# Reading the interface of a minibinder against yippee-like 1

The target was protein yippee-like 1 isoform X1 from the monkeyflower Erythranthe guttata. Its site consisted of β-strands bearing aromatic and aliphatic side chains, bordered by loops with both polar and nonpolar groups.

Target sequence: MEGPSLVCYEQNKDTRFFVCRHCKTHLSLYSEMLYRYPTSHVAIFGSMVNVDLLSDKHPIEPGETSAAAFCINCESQVGYKFIALRLETYALKTGRFMVDTSELLFWNGNHMVYADSGVPVQNA

The starting design was a helical minibinder of 66 residues: SFEIVFIAAQVIVAAERGLGSPEKFKKLRDKLKEKRKEEGKEVSDEEAEEFLRELYEEAKESYNQQ

Backbone model:
Amino acid sequence: MEGPSLVCYEQNKDTRFFVCRHCKTHLSLYSEMLYRYPTSHVAIFGSMVNVDLLSDKHPIEPGETSAAAFCINCESQVGYKFIALRLETYALKTGRFMVDTSELLFWNGNHMVYADSGVPVQNA
Amino acid sequence: SFEIVFIAAQVIVAAERGLGSPEKFKKLRDKLKEKRKEEGKEVSDEEAEEFLRELYEEAKESYNQQ
């Protein structure tokens, strides 16, 4: 019997990473966040773990597609992966993820916080 | 919210590739307004245009600092 193995990062004062806000599954390292666009709550990540892609691809521009990326544990969407790009730019390269940071929590080395705002997660 | 991420991608593409037109910008504005209304966060034309402009400038600033 096989099931997916989840990648887990160490959680201590020296580590920084993002997790799914709904189920806390680890999704990517802080060092993988390449660009932030806070106006839209978007960030570009170089890689992610514990995500699956929808088989249906979404057109972006003629000849360019992306796939929705989901947390494999709770199936919440976290963003898109760029599948085919005709012209790669500085931030937009094939294989990178465009992520909605409102779907993430962030381990900052001391607390789990909301990734957009930095507000600590409440124990209520 | 993921429709907003997709709109952001197209704005970032326009900023980094130097590809954009008033017609495409207007289409994105109208789409943004539609999605904000679906979220219960209806915005004016001017508010939507400002959001897209800010995003465009964020992308240009990020690109230009490389």
């Amino acid at each position: 019997m096989e099931g997916p193995s989840l990648v887990c990062y160490e959680q201590n004062k020296d580590t920084r990473f993002f997790v799914c806000r709904h189920c806390k599954t680890h999704l990517s390292l802080y060092s993988e966040m390449l660009y932030r666009y806070p106006t839209s709550h978007v960030a570009i990540f170089g890689s992610m773990v514990n995500v699956d892609l929808l088989s249906d691809k979404h057109p972006i521009e003629p000849g360019e597609t992306s796939a929705a990326a989901f947390c494999i544990n709770c199936e919440s969407q976290v963003g898109y992966k760029f599948i085919a790009l005709r012209l790669e730019t500085y931030a937009l390269k094939t294989g990178r993820f465009m992520v909605d940071t409102s779907e993430l929590l962030f381990w900052n080395g001391n607390h789990m916080v909301y990734a957009d705002s930095g507000v600590p997660v409440q124990n209520a | 919210s993921f429709e907003i991420v997709f709109i952001a991608a197209q704005v970032i593409v326009a900023a980094e590739r130097g590809l954009g037109s008033p017609e495409k910008f207007k289409k994105l504005r109208d789409k943004l307004k539609e999605k904000r209304k679906e979220e219960g966060k209806e915005v004016s034309d001017e508010e939507a245009e400002e959001f897209l402009r800010e995003l465009y400038e964020e992308a240009k600033e990020s690109y230009n600092q490389q």

All structures and effects on binding described here came from computational prediction, with none measured at the bench.

Initially, the binder's first helix lay across the strands and reached neighbouring loops, while its third helix met target residues Tyr37 to Ser40 and Tyr90. Each variant made one swap in the best design so far.

## The third helix and the target's Thr39 loop

With Phe51→Gln, the binder was predicted to bind more weakly. The phenylalanine ring had rested against target Thr39 and Ser40, whereas glutamine only grazed Thr39. Although both target residues carry hydroxyls, the loop apparently benefited from a broad nonpolar cover, and Phe51 stayed.

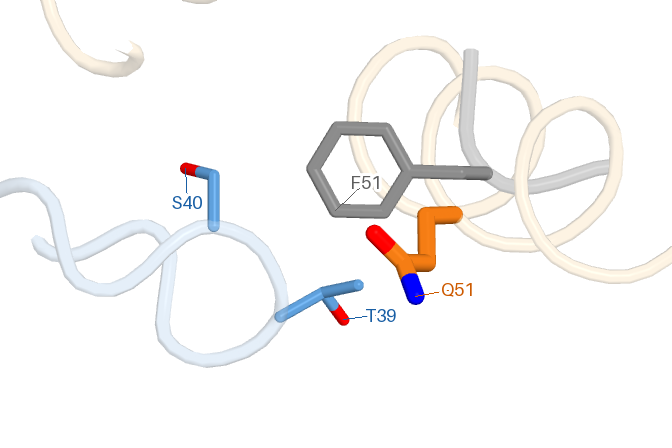
Phe51→Gln beside target Thr39 and Ser40, with the old side chain in gray, the new one in orange and target residues in blue. Dashes in these pictures mark polar contacts in a single prediction; only those that persist from model to model count as bonds in the text.

Glu58→Lys was predicted to bind worse than the starting design. Glutamate had fitted against target Tyr37, Pro38 and Thr39, hydrogen bonding to both the backbone and side chain of Thr39. Lysine could not be placed reliably, but its positively charged tip cannot accept hydrogen bonds, which may explain the loss.

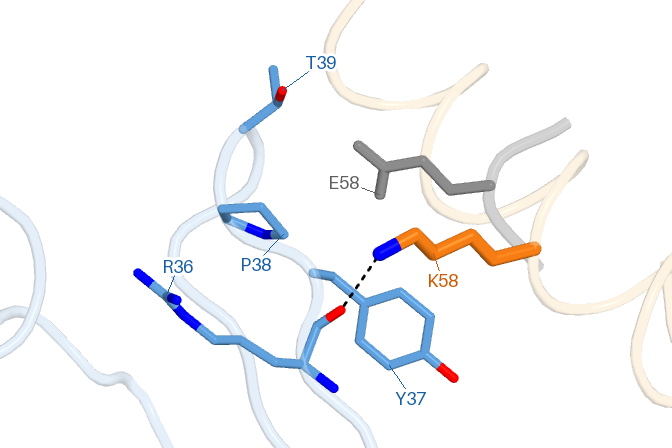
Glu58→Lys with target Arg36, Tyr37, Pro38 and Thr39.

## Around target Val42 and Tyr37

Ala8→Val, in the first helix, was predicted to bind more tightly. Alanine had scarcely reached target Ser40 and Val42, and valine's extra methyl groups met both, probably filling spare room. Elsewhere, binder Phe6 gained contact with target His58, while binder Leu55 lost target Ser40. Val8 was carried forward.

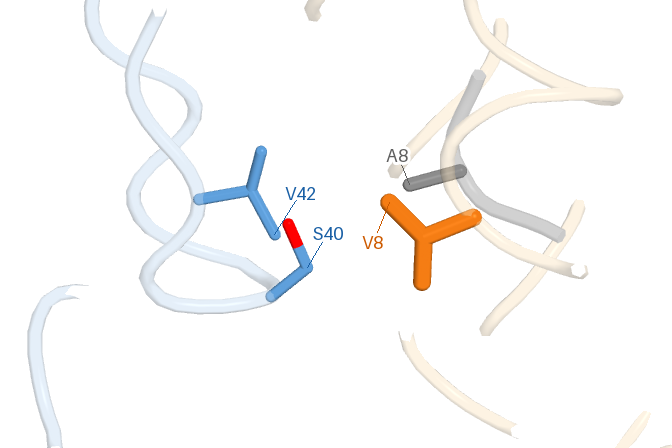
Ala8→Val next to target Ser40 and Val42.

The Ile12→Gln variant was predicted to bind worse than this new best. Glutamine kept isoleucine's contacts with target Tyr37 and Leu92 and even added a hydrogen bond to Tyr37. Other first-helix contacts shifted in both directions. The new bond may not have repaid the cost of stripping water from an amide in nonpolar surroundings, and Ile12 remained.

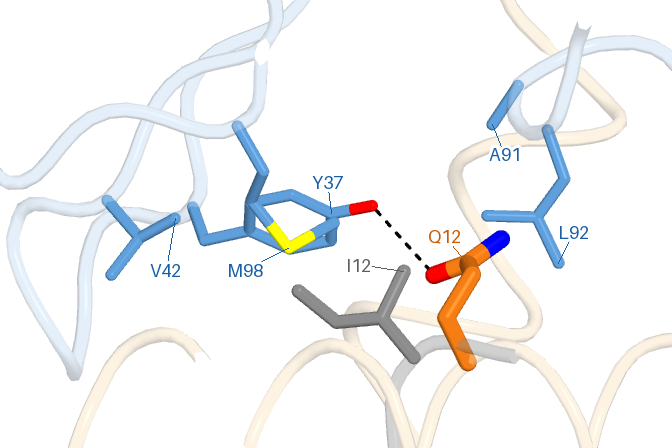
Ile12→Gln among target Tyr37, Val42, Ala91, Leu92 and Met98.

A helical turn further along, Glu16→Phe was predicted to bind more weakly and was dropped. In the best design so far, glutamate had touched target Thr89 and Leu92. The ring kept Leu92 but traded Thr89 for Ala91, suggesting that this loop suited a flexible polar side chain better than a rigid aromatic one.

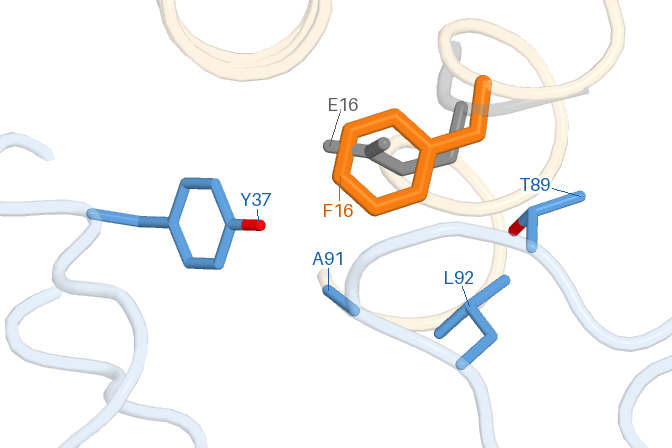
Glu16→Phe with target Tyr37, Thr89, Ala91 and Leu92.

Back on the third helix, Glu58→Ser was predicted to bind far worse. Serine merely brushed target Tyr37, giving up the packing along the loop and the hydrogen bonds to target Thr39. Together with the lysine result, this suggested that the position needed both reach and a hydrogen bond acceptor. Glu58 stayed.

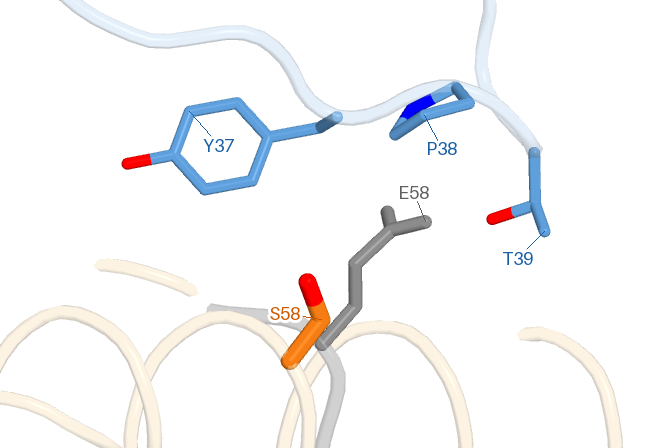
Glu58→Ser beside target Tyr37, Pro38 and Thr39.

## The target's Ile60 and Leu87 loops

Phe6→Gln was predicted to bind about as well as the best design so far and was not adopted. From the first helix, the ring had contacted target His58, Pro59, Ile60 and Tyr80, of which glutamine retained only Tyr80. Those loop contacts apparently contributed less than their extent suggested.

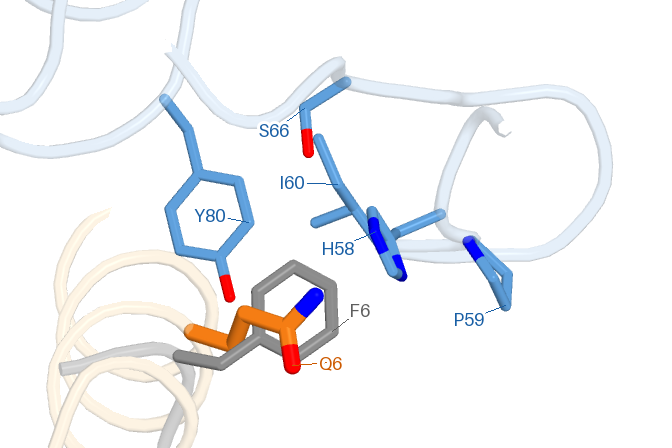
Phe6→Gln with target His58, Pro59, Ile60, Ser66 and Tyr80.

With Arg17→Leu, also in the first helix, the design was predicted to bind better. Arginine had formed a salt bridge with target Glu64 and a hydrogen bond to the backbone of target Leu87. Leucine surrendered both, kept the packing against Leu87 and added target Thr89. Water competes for polar interactions, and immobilizing a long arginine has a cost, so compact nonpolar contact may have been worth more. Leu17 joined Val8.

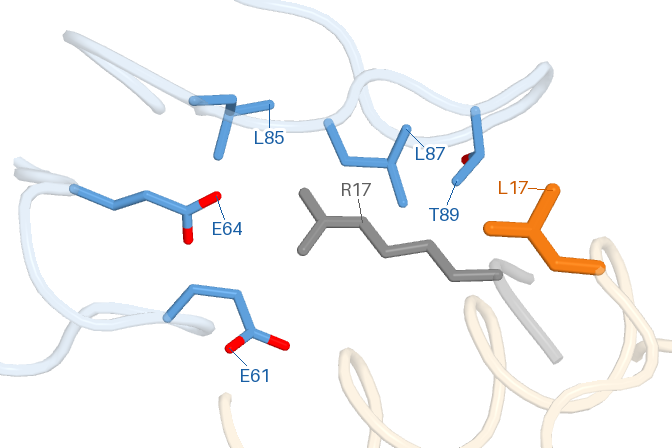
Arg17→Leu near target Glu61, Glu64, Leu85, Leu87 and Thr89.

Gln10→Lys left predicted binding essentially unchanged. This first-helix glutamine had hardly reached target Ile60, while the longer lysine lay against it. The added contact brought no evident benefit, so Gln10 was retained.

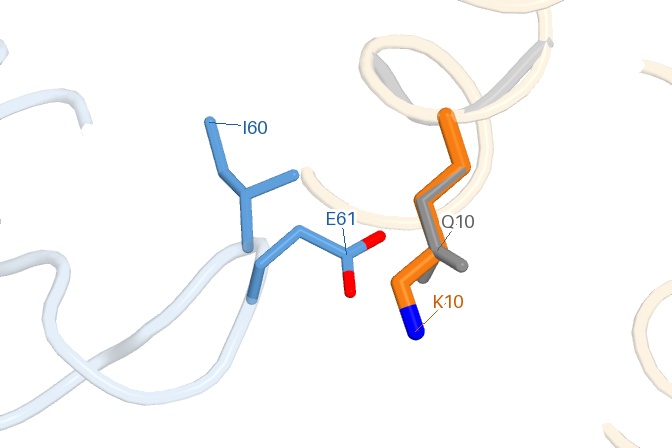
Gln10→Lys beside target Ile60 and Glu61.

## The middle of the first helix

The Val8→Ile variant was predicted to bind far more weakly. Valine had contacted target Val42 and Met98, but isoleucine held only Met98. Binder Phe2 also lost target Gln77 and Gly79, and binder Glu16 lost target Thr89. One extra carbon in a tight space may have unseated the helix, and the swap was discarded.

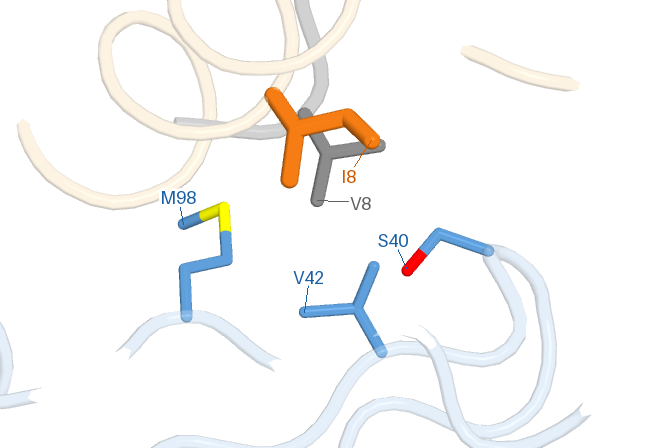
Val8→Ile with target Ser40, Val42 and Met98.

Next door, Ala9→Gln was predicted to bind more tightly. Alanine had touched target Ile60 and Met98. Glutamine instead hydrogen bonded to target Tyr80 and lay against target Phe82, although binder Phe2 and Phe6 lost contact with Tyr80. The tyrosine hydroxyl plausibly gave the amide a well-placed partner on a largely nonpolar surface. Gln9 was kept alongside Val8 and Leu17.

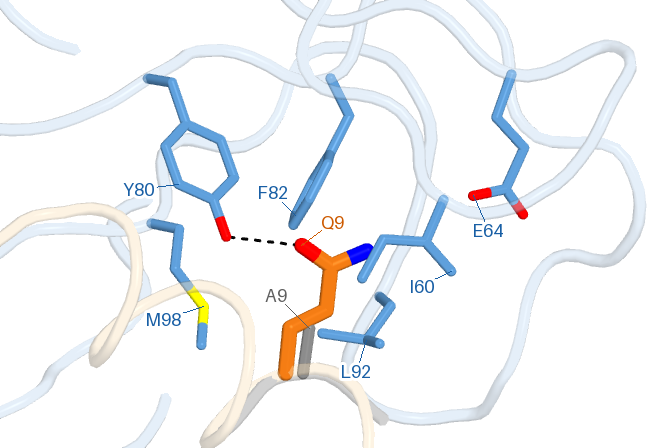
Ala9→Gln among target Ile60, Glu64, Tyr80, Phe82, Leu92 and Met98.

On that background, Gln10→Glu was predicted to bind worse and was set aside. The neutral amide had only skimmed target Ile60, whereas the carboxylate sat close to target Glu61. Since the side chains are nearly the same size, charge repulsion was the likely cause.

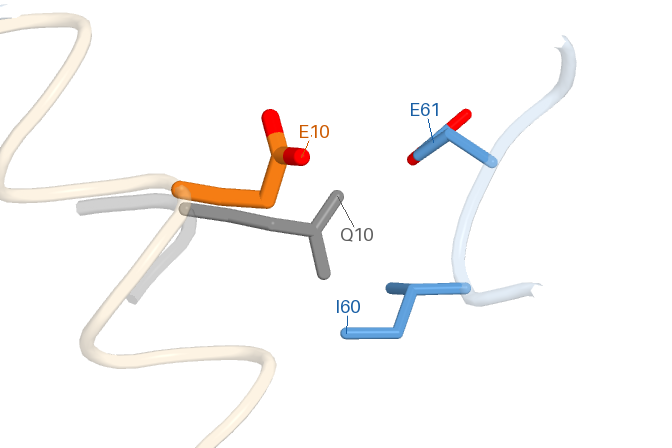
Gln10→Glu beside target Ile60 and Glu61.

With Val8→Leu, the binder was predicted to bind more weakly. Leucine kept target Val42 and Met98 and exchanged target Ser40 for Tyr37, but binder Val5 lost its contact with Val42 and binder Ala59 its contact with Tyr37. As with isoleucine, extra bulk seemed to disturb the surrounding fit, so valine remained.

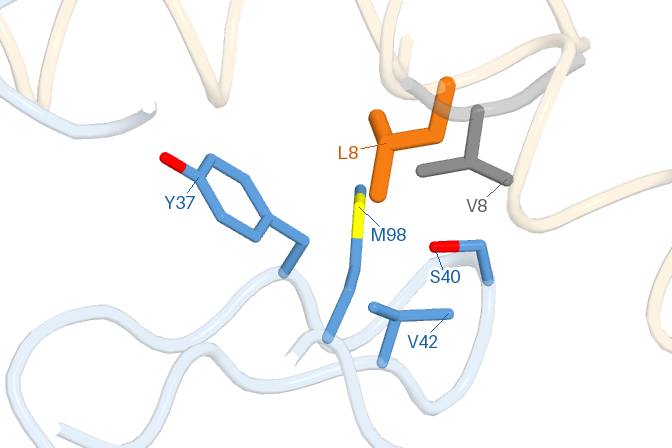
Val8→Leu with target Tyr37, Ser40, Val42 and Met98.

## From the target's Thr39 loop to its Tyr80 strand

Phe51→Glu, in the third helix, was predicted to bind far worse and was not kept. The ring's packing against target Thr39 and Ser40 disappeared, and glutamate found no lasting partner. Both polar replacements had thus left this loop without its aromatic cover, a plausible shared reason for their losses.

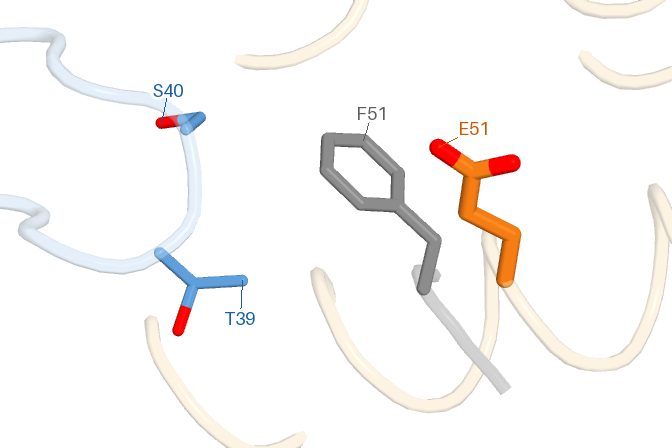
Phe51→Glu next to target Thr39 and Ser40.

The Gln9→Ile variant was predicted to bind more weakly. Isoleucine touched target Ile60, Phe82 and Met98 but could not hydrogen bond to target Tyr80. Neighbouring binder Val8 also lost target Ser40 and Met98. Glutamine stayed, and its advantage over both alanine and isoleucine pointed to the hydrogen bond more than to size.

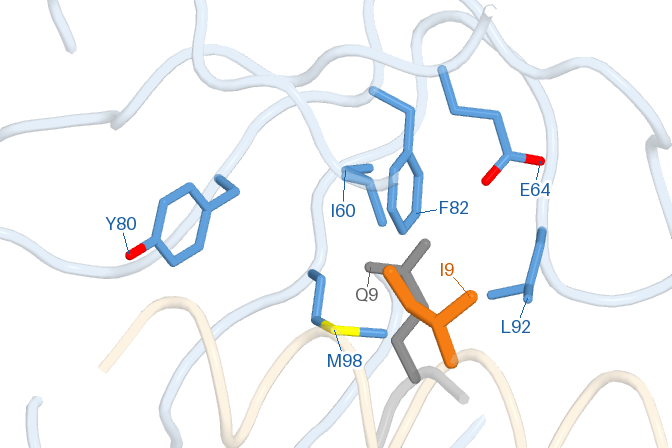
Gln9→Ile among target Ile60, Glu64, Tyr80, Phe82, Leu92 and Met98.

At the start of the first helix, Phe2→Ile was predicted to bind about equally well. Phenylalanine had lain against target Gln77, Val78, Gly79 and Asp100, while isoleucine met target Gln77, Gly79 and Tyr80. Either hydrophobic shape seemed adequate, and Phe2 was left in place.

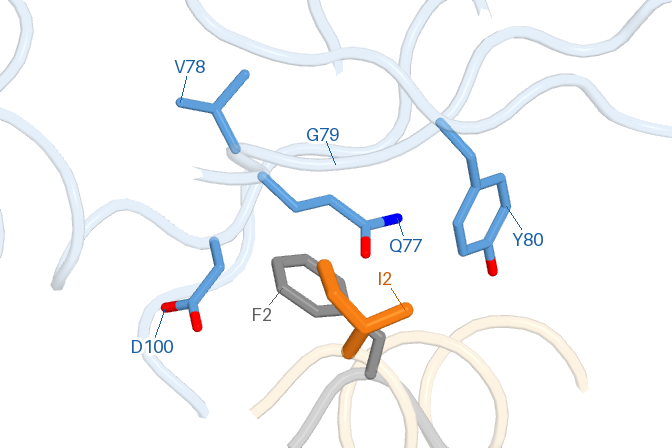
Phe2→Ile with target Gln77, Val78, Gly79, Tyr80 and Asp100.

## The whole interface

The best design overall carried Ala8→Val/Ala9→Gln/Arg17→Leu. It was predicted to bind far better than the starting design, with a confidently modelled interface.

Final sequence: SFEIVFIVQQVIVAAELGLGSPEKFKKLRDKLKEKRKEEGKEVSDEEAEEFLRELYEEAKESYNQQ

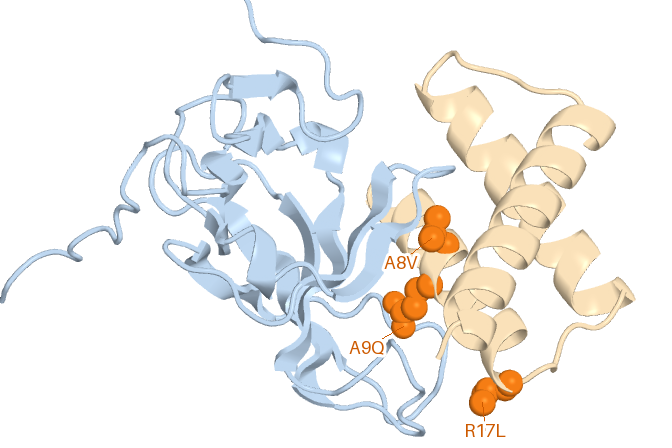
The final complex, with the target in pale blue, the binder in pale orange and the side chains that differ from the start as orange spheres.

On the binder's first helix, the predictions favored valine at position 8 against target Ser40, Val42 and Met98, and glutamine at 9 to hydrogen bond with target Tyr80. They also preferred nonpolar Ile12 against target Tyr37 and Leu92, with polar Glu16 and aliphatic Leu17 at the target's Thr89 loop. In the final model, binder Glu16 hydrogen bonded to target Thr89 and the backbone of target Tyr90 and Ala91. On the third helix, they favored aromatic Phe51 and the long hydrogen bond acceptor Glu58, both at the target's Thr39 loop.

Binder positions 2, 6 and 10 were more forgiving, tolerating isoleucine, glutamine and lysine respectively. The predictions argued against side chains larger than valine at 8, a negative charge at 10, glutamine at 12, phenylalanine at 16, polar replacements at 51, and swaps that gave up the hydrogen bonds at 9 or 58.